# Side-chain swaps in a minibinder against a Prevotellaceae pyrophosphokinase

The target was 2-amino-4-hydroxy-6-hydroxymethyldihydropteridine pyrophosphokinase from Prevotellaceae, an enzyme of folate biosynthesis.

Target sequence: MLFLSIFTNFAQQRTKKATIVTKIIISLGSNTFPEQHIEQAICLLRQAFGELMVTRQLWTEPIGMESSCKFLNMLVMVSSARSMQQVQEELKRIEVLCGRKPEDKVKGTVVVDADLLLYNGTRCHLNDWQRDYVKILMAELDASYADFSASSDIV

Starting binder, 68 residues: SRLFETAAERRERVARKYGLDEAGYRRGERLVDITWASGDPEAAYRSFSAEDQTILMRQLKVELELLQ

Modelled complex:
């Protein structure tokens, strides 16, 4: 491989990306028109963070809200240069943009929950990690990420 | 599982994949900086020792993978 060819490719890529990124995993959940609201949240996440790796979506029973409708849940993985605090602030903004209102809590309504589960190797929302859907979808992400990483080798 | 891998751990793993230990990676970073600042990367590369040319080539592969 000629040096100039590799260096030119590197220079072009470095010019596009100025900052070290970390892996972030976000959980999405909704029990109110959930297919529509989850799709809205995905669009907002893509606008905020760029390219996403997404899981399938799973229907789950509500915990602590036995009179509520079922939840639709999924996980999203993204690379980001934002700090943990900046990510959490963006997730709160997305929840509001999707239509979260103060009275939702009393009604057992979750328009969109967007929670940070993993930031650069650090687990957040530790109780959620015990949920079966999280375990299932983390395994799916792990497999998808392994496949993505293997296909990214430079010739 | 690579899901729990930090950015630092990923950097170290990718560097090792291309044959750079910690000292080699740090040397490679300096060589990239020198080459970038030179304004004539091919002339800079030709001016380096064979050992440093090898390190720089490995470093560029590392940097390209890390940027993905």

The site had two main parts. The binder's N-terminal loop lay across target residues including Lys23, Ile25, Leu118, Trp129, Asp142 and Tyr145. Its second, third and fourth helices gathered around the target's N-terminal helix, which presented Phe3, Ile6, Phe7 and Phe10.

All structures and outcomes here were computed, not measured, and real binding may differ. Each variant was built on, and compared with, the best binder to that point, called the working design.

## Tyrosine in place of Ser1

The variant with tyrosine in place of Ser1 was predicted to engage the target less strongly than the starting design, and was set aside. The serine had hydrogen-bonded to the target's Asp142, whereas the ring merely rested against it, probably a poor exchange beside a carboxylate. The binder's Trp36 also lost contact with target Phe7.

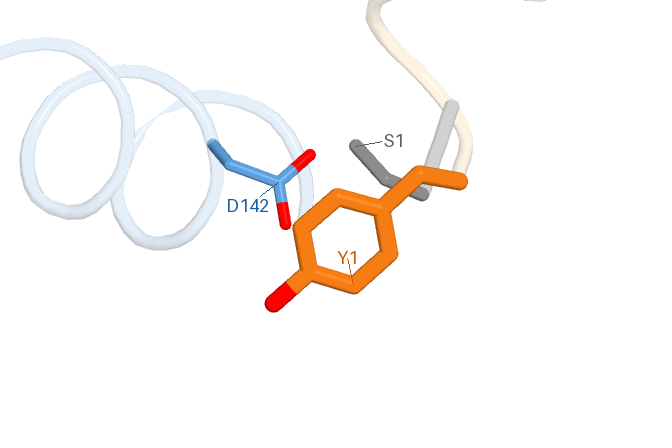
Tyrosine in place of Ser1 beside target Asp142, with the old side chain gray, the new one orange and target residues blue. Each close-up shows one of several predicted models, with close polar atoms joined by dashes; only those that persist from model to model count as bonds in the text.

## Tyrosine in place of Glu5

Modelling suggested that tyrosine in place of Glu5 loosened binding, and it was not kept. The glutamate had bonded to the target's Lys23 through its backbone, which tyrosine could in principle also do. The variant could not be placed reliably on the target, so the cause remained unclear.

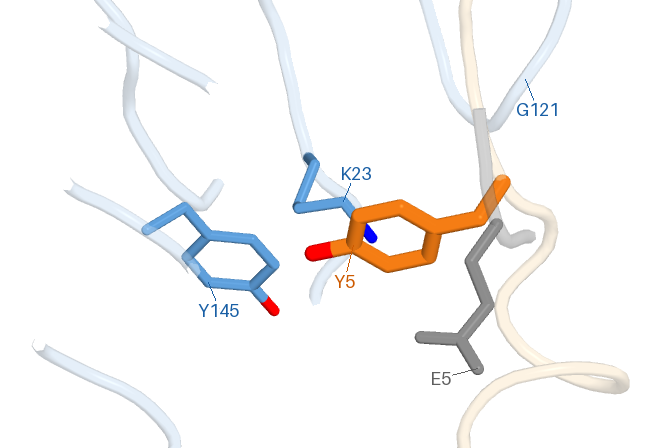
Tyrosine in place of Glu5, laid onto the earlier design's pose, with target Lys23, Gly121 and Tyr145.

## Valine in place of Leu60

With valine in place of Leu60, the predicted interface became weaker, and leucine stayed. From the fourth helix, leucine had reached the target's Phe3, Ile6, Phe7 and Phe10. The shorter valine missed Phe3, as did the binder's Pro41, while its Trp36 lost target Phe10 and Arg14. New salt bridges from binder Asp33 and Glu63 to Arg14 apparently could not offset the poorer packing.

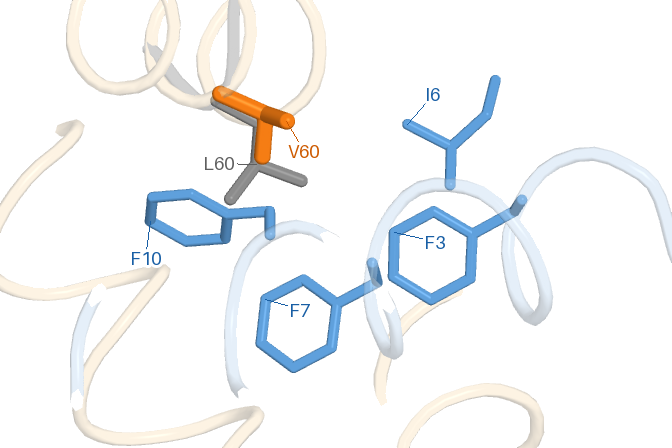
Valine in place of Leu60, with target Phe3, Ile6, Phe7 and Phe10.

## Glycine in place of Ser1

Glycine in place of Ser1 came out behind the working design in the prediction and was dropped. It still hydrogen-bonded to the target's Asp142, but through its backbone. This suggested that the serine hydroxyl offered something a backbone bond could not replace.

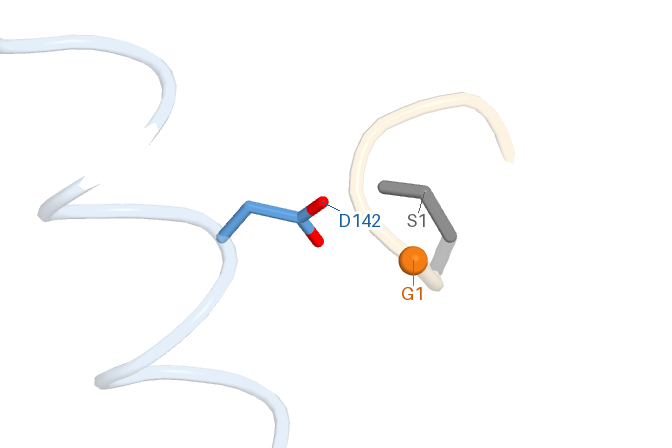
Glycine in place of Ser1, with target Asp142.

## Tryptophan in place of Leu67

Tryptophan in place of Leu67 seemed to help modelled binding and entered the working design. Near the end of the fourth helix, it kept leucine's contacts with the target's Phe10, Gln13, Arg14 and Lys17, including the backbone bond to Lys17. The broad indole plausibly covered these neighbours more fully. A salt bridge from binder Asp33 to target Arg14 also appeared, though it had accompanied the weaker Val60 variant too.

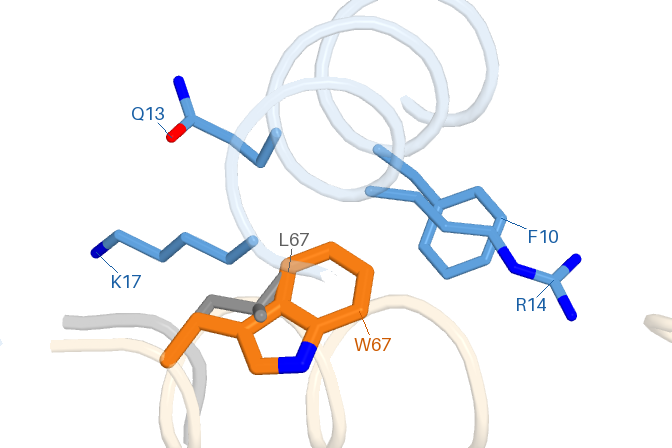
Tryptophan in place of Leu67, with target Phe10, Gln13, Arg14 and Lys17.

## Glutamine in place of Glu42

The variant with glutamine in place of Glu42 was expected to engage the target about as strongly as the working design, which kept its glutamate. Either side chain, in the third helix, only grazed the target's Met1, Phe3 and Leu4, so the charge probably mattered little. The binder's Trp67 stopped packing against target Lys17 without evident cost.

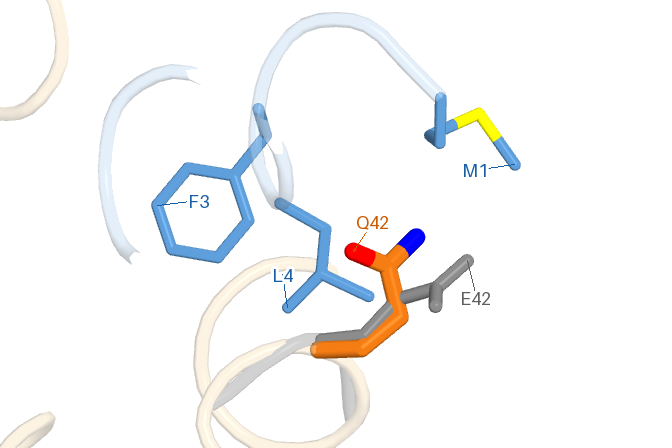
Glutamine in place of Glu42, with target Met1, Phe3 and Leu4.

## Valine in place of Thr35

The modelled complex suggested that valine in place of Thr35 left binding essentially unchanged, and the swap was not adopted at this point. These similarly shaped side chains both leaned from the second helix onto the target's Phe7, a contact that apparently did not need the hydroxyl.

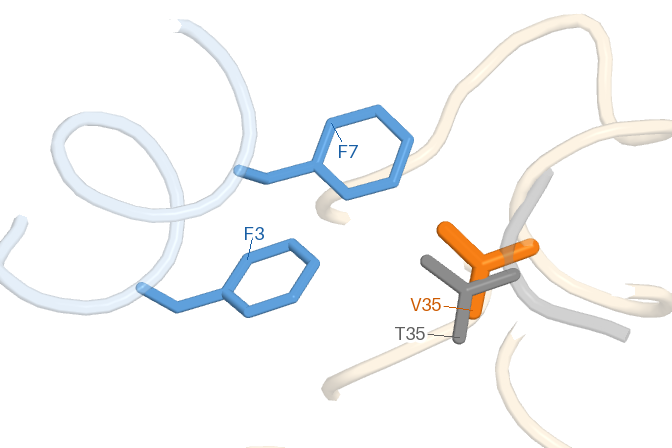
Valine in place of Thr35, with target Phe3 and Phe7.

## Glutamine in place of Arg2

With glutamine in place of Arg2, the computed interface became much weaker, and the variant was discarded. Arginine had packed against the target's Tyr145 and made a backbone hydrogen bond to its Lys23. No dependable pose emerged for the variant, but a shorter, polar side chain may have offered the ring too little nonpolar surface.

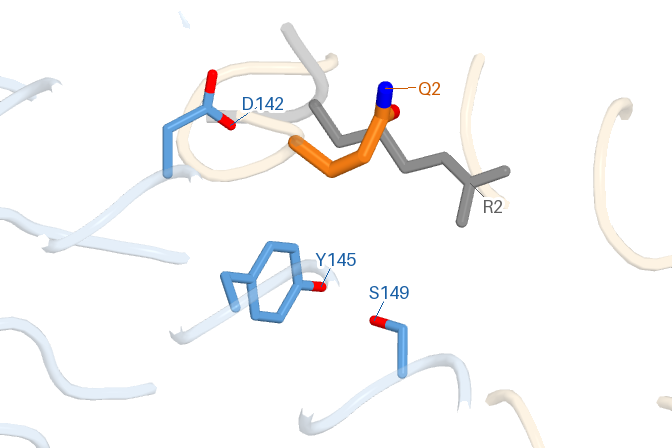
Glutamine in place of Arg2, laid onto the earlier design's pose, with target Asp142, Tyr145 and Ser149.

## Threonine in place of Phe4

Threonine in place of Phe4 fell far behind the working design in the prediction, so phenylalanine remained. Its ring had sat against the target's Leu118, Arg123 and Trp129. The variant's position on the target was uncertain, as might follow if a small polar residue left that space unfilled.

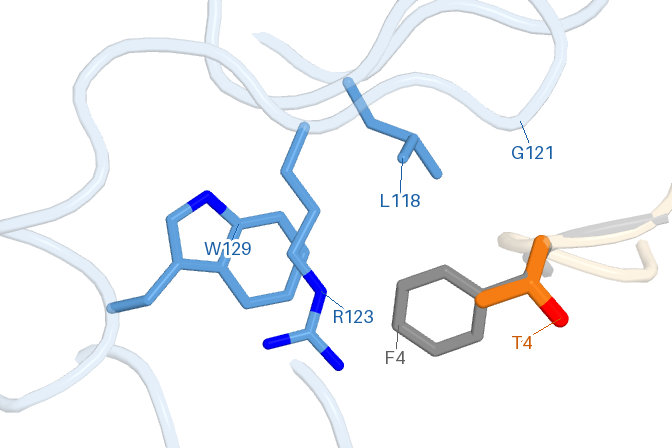
Threonine in place of Phe4, laid onto the earlier design's pose, with target Leu118, Gly121, Arg123 and Trp129.

## Lysine in place of Trp67

Lysine in place of Trp67 appeared to hurt predicted binding and was rejected. It touched only the target's Gln13, giving up Phe10, Arg14 and Lys17, and the binder's Leu3 lost a contact it had acquired with target Met77. A flexible, positive side chain was probably ill suited to a patch both aromatic and basic.

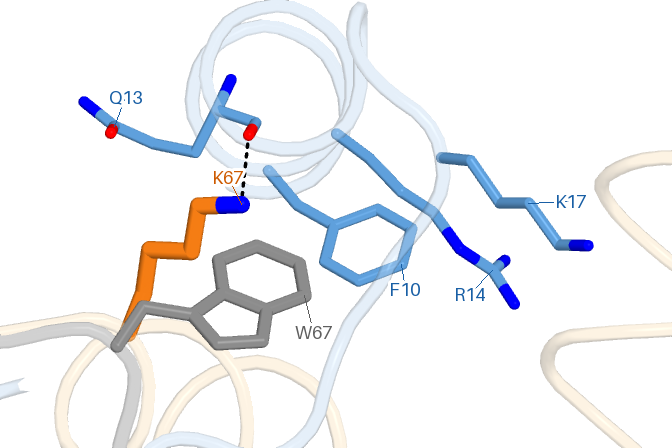
Lysine in place of Trp67, with target Phe10, Gln13, Arg14 and Lys17.

## Proline in place of Leu3

The variant with proline in place of Leu3 was predicted to engage the target far less strongly than the working design, and went no further. Leucine had nestled among the target's Ile25, Met77, Met138, Leu141, Asp142 and Tyr145. The variant had no trustworthy pose. Proline has less reach and constrains the backbone, and either property could have unseated the loop.

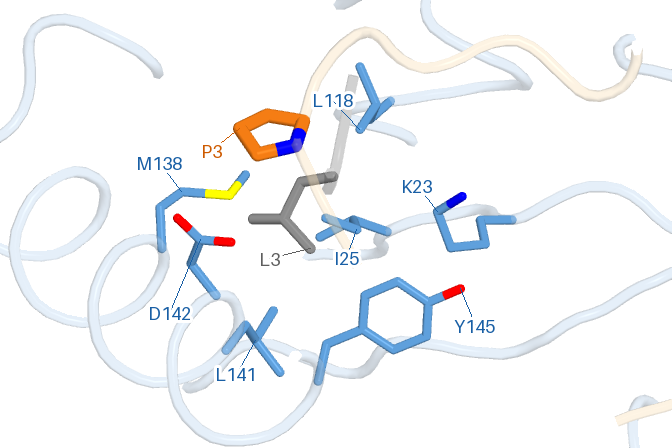
Proline in place of Leu3, laid onto the earlier design's pose, with target Lys23, Ile25, Leu118, Met138, Leu141, Asp142 and Tyr145.

## Tyrosine in place of Leu56

Modelling indicated that tyrosine in place of Leu56 loosened binding, so leucine was retained. Both packed from the fourth helix onto the target's Phe3, which the binder's Glu42 now also met. However, binder Leu60 lost Phe3 and binder Thr35 lost target Phe7, suggesting that the larger ring disturbed its neighbours' fit.

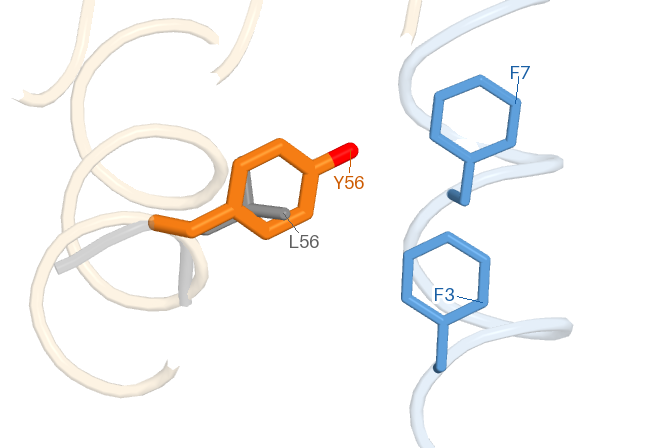
Tyrosine in place of Leu56, with target Phe3 and Phe7.

## Alanine in place of Arg46

With alanine in place of Arg46, the predicted interface became neither clearly stronger nor weaker, and the working design stood. Neither residue at this third-helix position made lasting contact with the target, which probably explained the indifference.

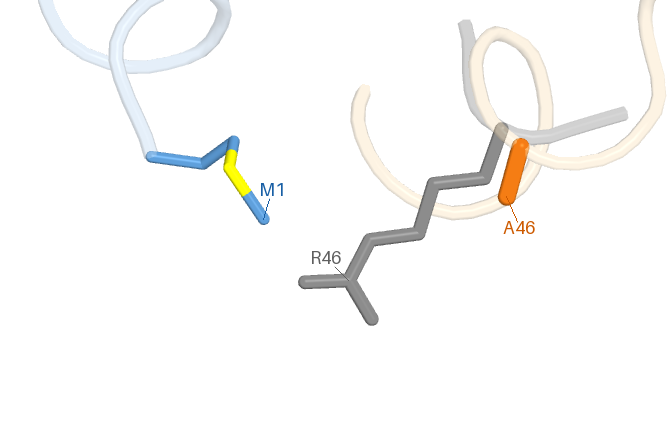
Alanine in place of Arg46, with target Met1.

## Asparagine in place of Ala7

Asparagine in place of Ala7 came out ahead of the working design in the prediction and was carried forward. At the start of the first helix, alanine had offered only a backbone bond to the target's Asn120. Asparagine kept it, packed against Asn120, and hydrogen-bonded to target Thr22 and the backbone of Val21. Its amide, both donor and acceptor, seemed well matched to this polar edge.

Elsewhere, binder Tyr18 and Gln68 gained bonds to the target backbone at Ile154 and Ser152, respectively, while binder Arg2 lost its bond to target Lys23.

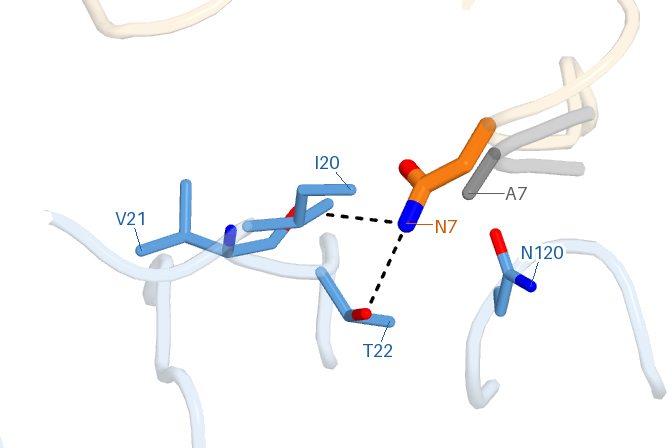
Asparagine in place of Ala7, with target Ile20, Val21, Thr22 and Asn120.

## Proline in place of Leu3, alanine in place of Asn7 and glutamine in place of Glu42

Together, proline in place of Leu3, alanine in place of Asn7 and glutamine in place of Glu42 seemed to hurt modelled binding severely, and none was kept. No reliable pose was found. The combination removed both the anchoring leucine and the new amide. Proline was the likeliest cause, having been very damaging alone, whereas Gln42 had been neutral and Ala7 had been present in well-placed designs.

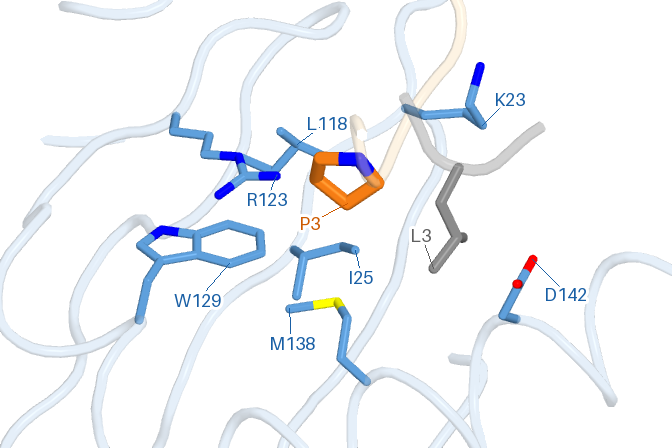
Proline in place of Leu3, from the combined variant laid onto the earlier design's pose, with target Lys23, Ile25, Leu118, Arg123, Trp129, Met138 and Asp142.

## Leucine in place of Arg2, valine in place of Thr35 and methionine in place of Leu64

The variant with leucine in place of Arg2, valine in place of Thr35 and methionine in place of Leu64 was predicted to engage the target more strongly, and became the working design. Leu2 packed on the target's Tyr145 and restored the backbone bond to Lys23, so a positive charge seemed unnecessary there. Val35 stayed against target Phe7. Met64, in the fourth helix, kept target Asn9, Phe10 and Ile154 while exchanging Ile6 for Gln13.

The binder also gained packing from Lys17 to target Asp153, Trp36 to target Phe7 and Leu66 to target Ile20. Its Asn7 lost the bond to Val21, Gln68 that to Ser152, and Asp33 the bridge to Arg14. No single swap could be credited, although Val35 alone had earlier been neutral.

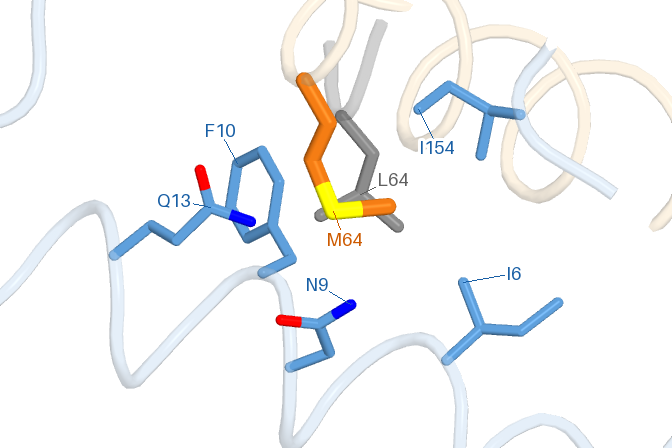
Methionine in place of Leu64, from the combined variant, with target Ile6, Asn9, Phe10, Gln13 and Ile154.

## Aspartate in place of Glu63, glutamine in place of Met64 and phenylalanine in place of Leu66

The modelled complex suggested that aspartate in place of Glu63, glutamine in place of Met64 and phenylalanine in place of Leu66 together loosened binding greatly, and all were discarded. Asp63 and Gln64 still touched the target's Phe10, and Gln64 hydrogen-bonded to Gln13 but lost Asn9 and Ile154. Phe66 stayed on target Ile20 without leucine's backbone-to-backbone bond to Val21.

Binder Leu60 also lost target Phe3 and Ile6, and Leu2 its bond to Lys23. The Asn7 bond to Val21 and the Asp33 bridge to Arg14 returned, and binder Val35 reached Phe3, but poorer seating of the fourth helix may have outweighed these gains. The individual swaps' effects could not be separated.

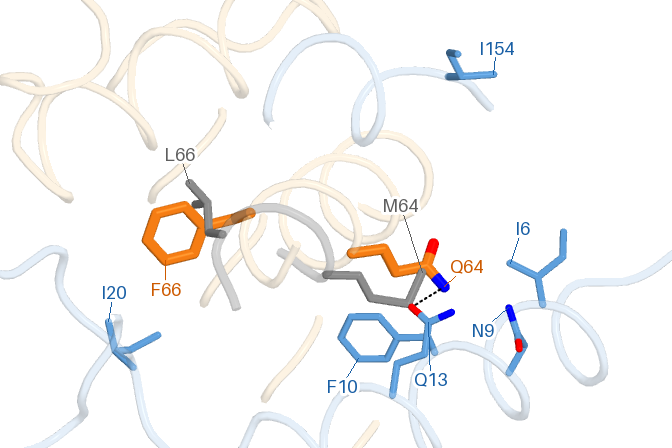
Glutamine in place of Met64 and phenylalanine in place of Leu66, with target Ile6, Asn9, Phe10, Gln13, Ile20 and Ile154.

## Lysine in place of Ser1

With lysine in place of Ser1, the expected interface became weaker, and serine stayed. Despite its opposite charge, lysine formed no salt bridge with the target's Asp142 and bonded only through its backbone. As with tyrosine and glycine, losing the serine's own hydrogen bond was the probable cost.

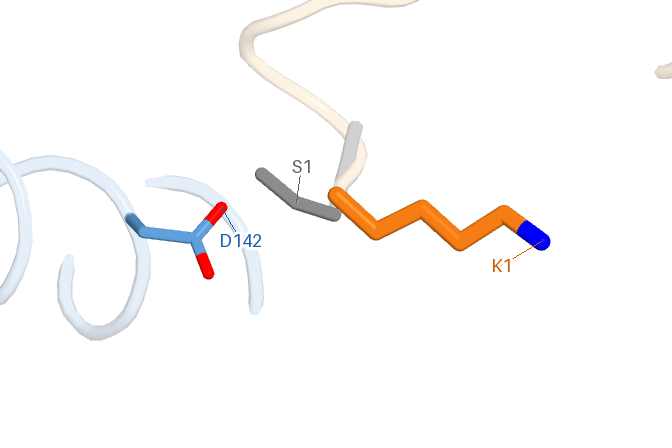
Lysine in place of Ser1, with target Asp142.

## The resulting design and what the target favored

The best design carried Leu2, Asn7, Val35, Met64 and Trp67. It was predicted to bind far better than the starting design, with a confidently modelled interface in which Trp67 now lay against target Phe10, Gln13, Arg14, Ala18, Thr19 and Ile20.

Final binder: SLLFETNAERRERVARKYGLDEAGYRRGERLVDIVWASGDPEAAYRSFSAEDQTILMRQLKVEMELWQ

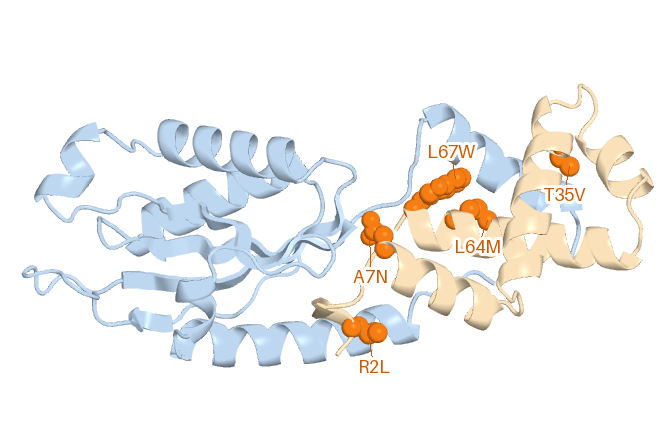
The whole final complex, with the target pale blue, the binder pale orange and side chains that differ from the start as orange spheres.

The predictions favored a firmly anchored N-terminal loop on the binder: Ser1 bonding to target Asp142, Leu3 filling the hollow by target Ile25, Met138 and Leu141, and an aromatic Phe4 against target Trp129. Leucine or arginine at position 2 suited target Tyr145, and Asn7 supplied an amide for target Thr22 and Asn120.

Along the target's N-terminal helix, they favored nonpolar side chains of fitting size: leucines at binder positions 56 and 60, methionine or leucine at 64, and tryptophan at 67. Position 35 accepted threonine or valine, and the peripheral positions 42 and 46 were indifferent to the swaps tried.

The predictions argued against replacing Ser1, and against glutamine at 2, proline at 3, threonine at 4, tyrosine at 5 or 56, valine at 60 and lysine at 67. Added salt bridges or hydrogen bonds did not rescue variants that had lost packing on the target's hydrophobic helix.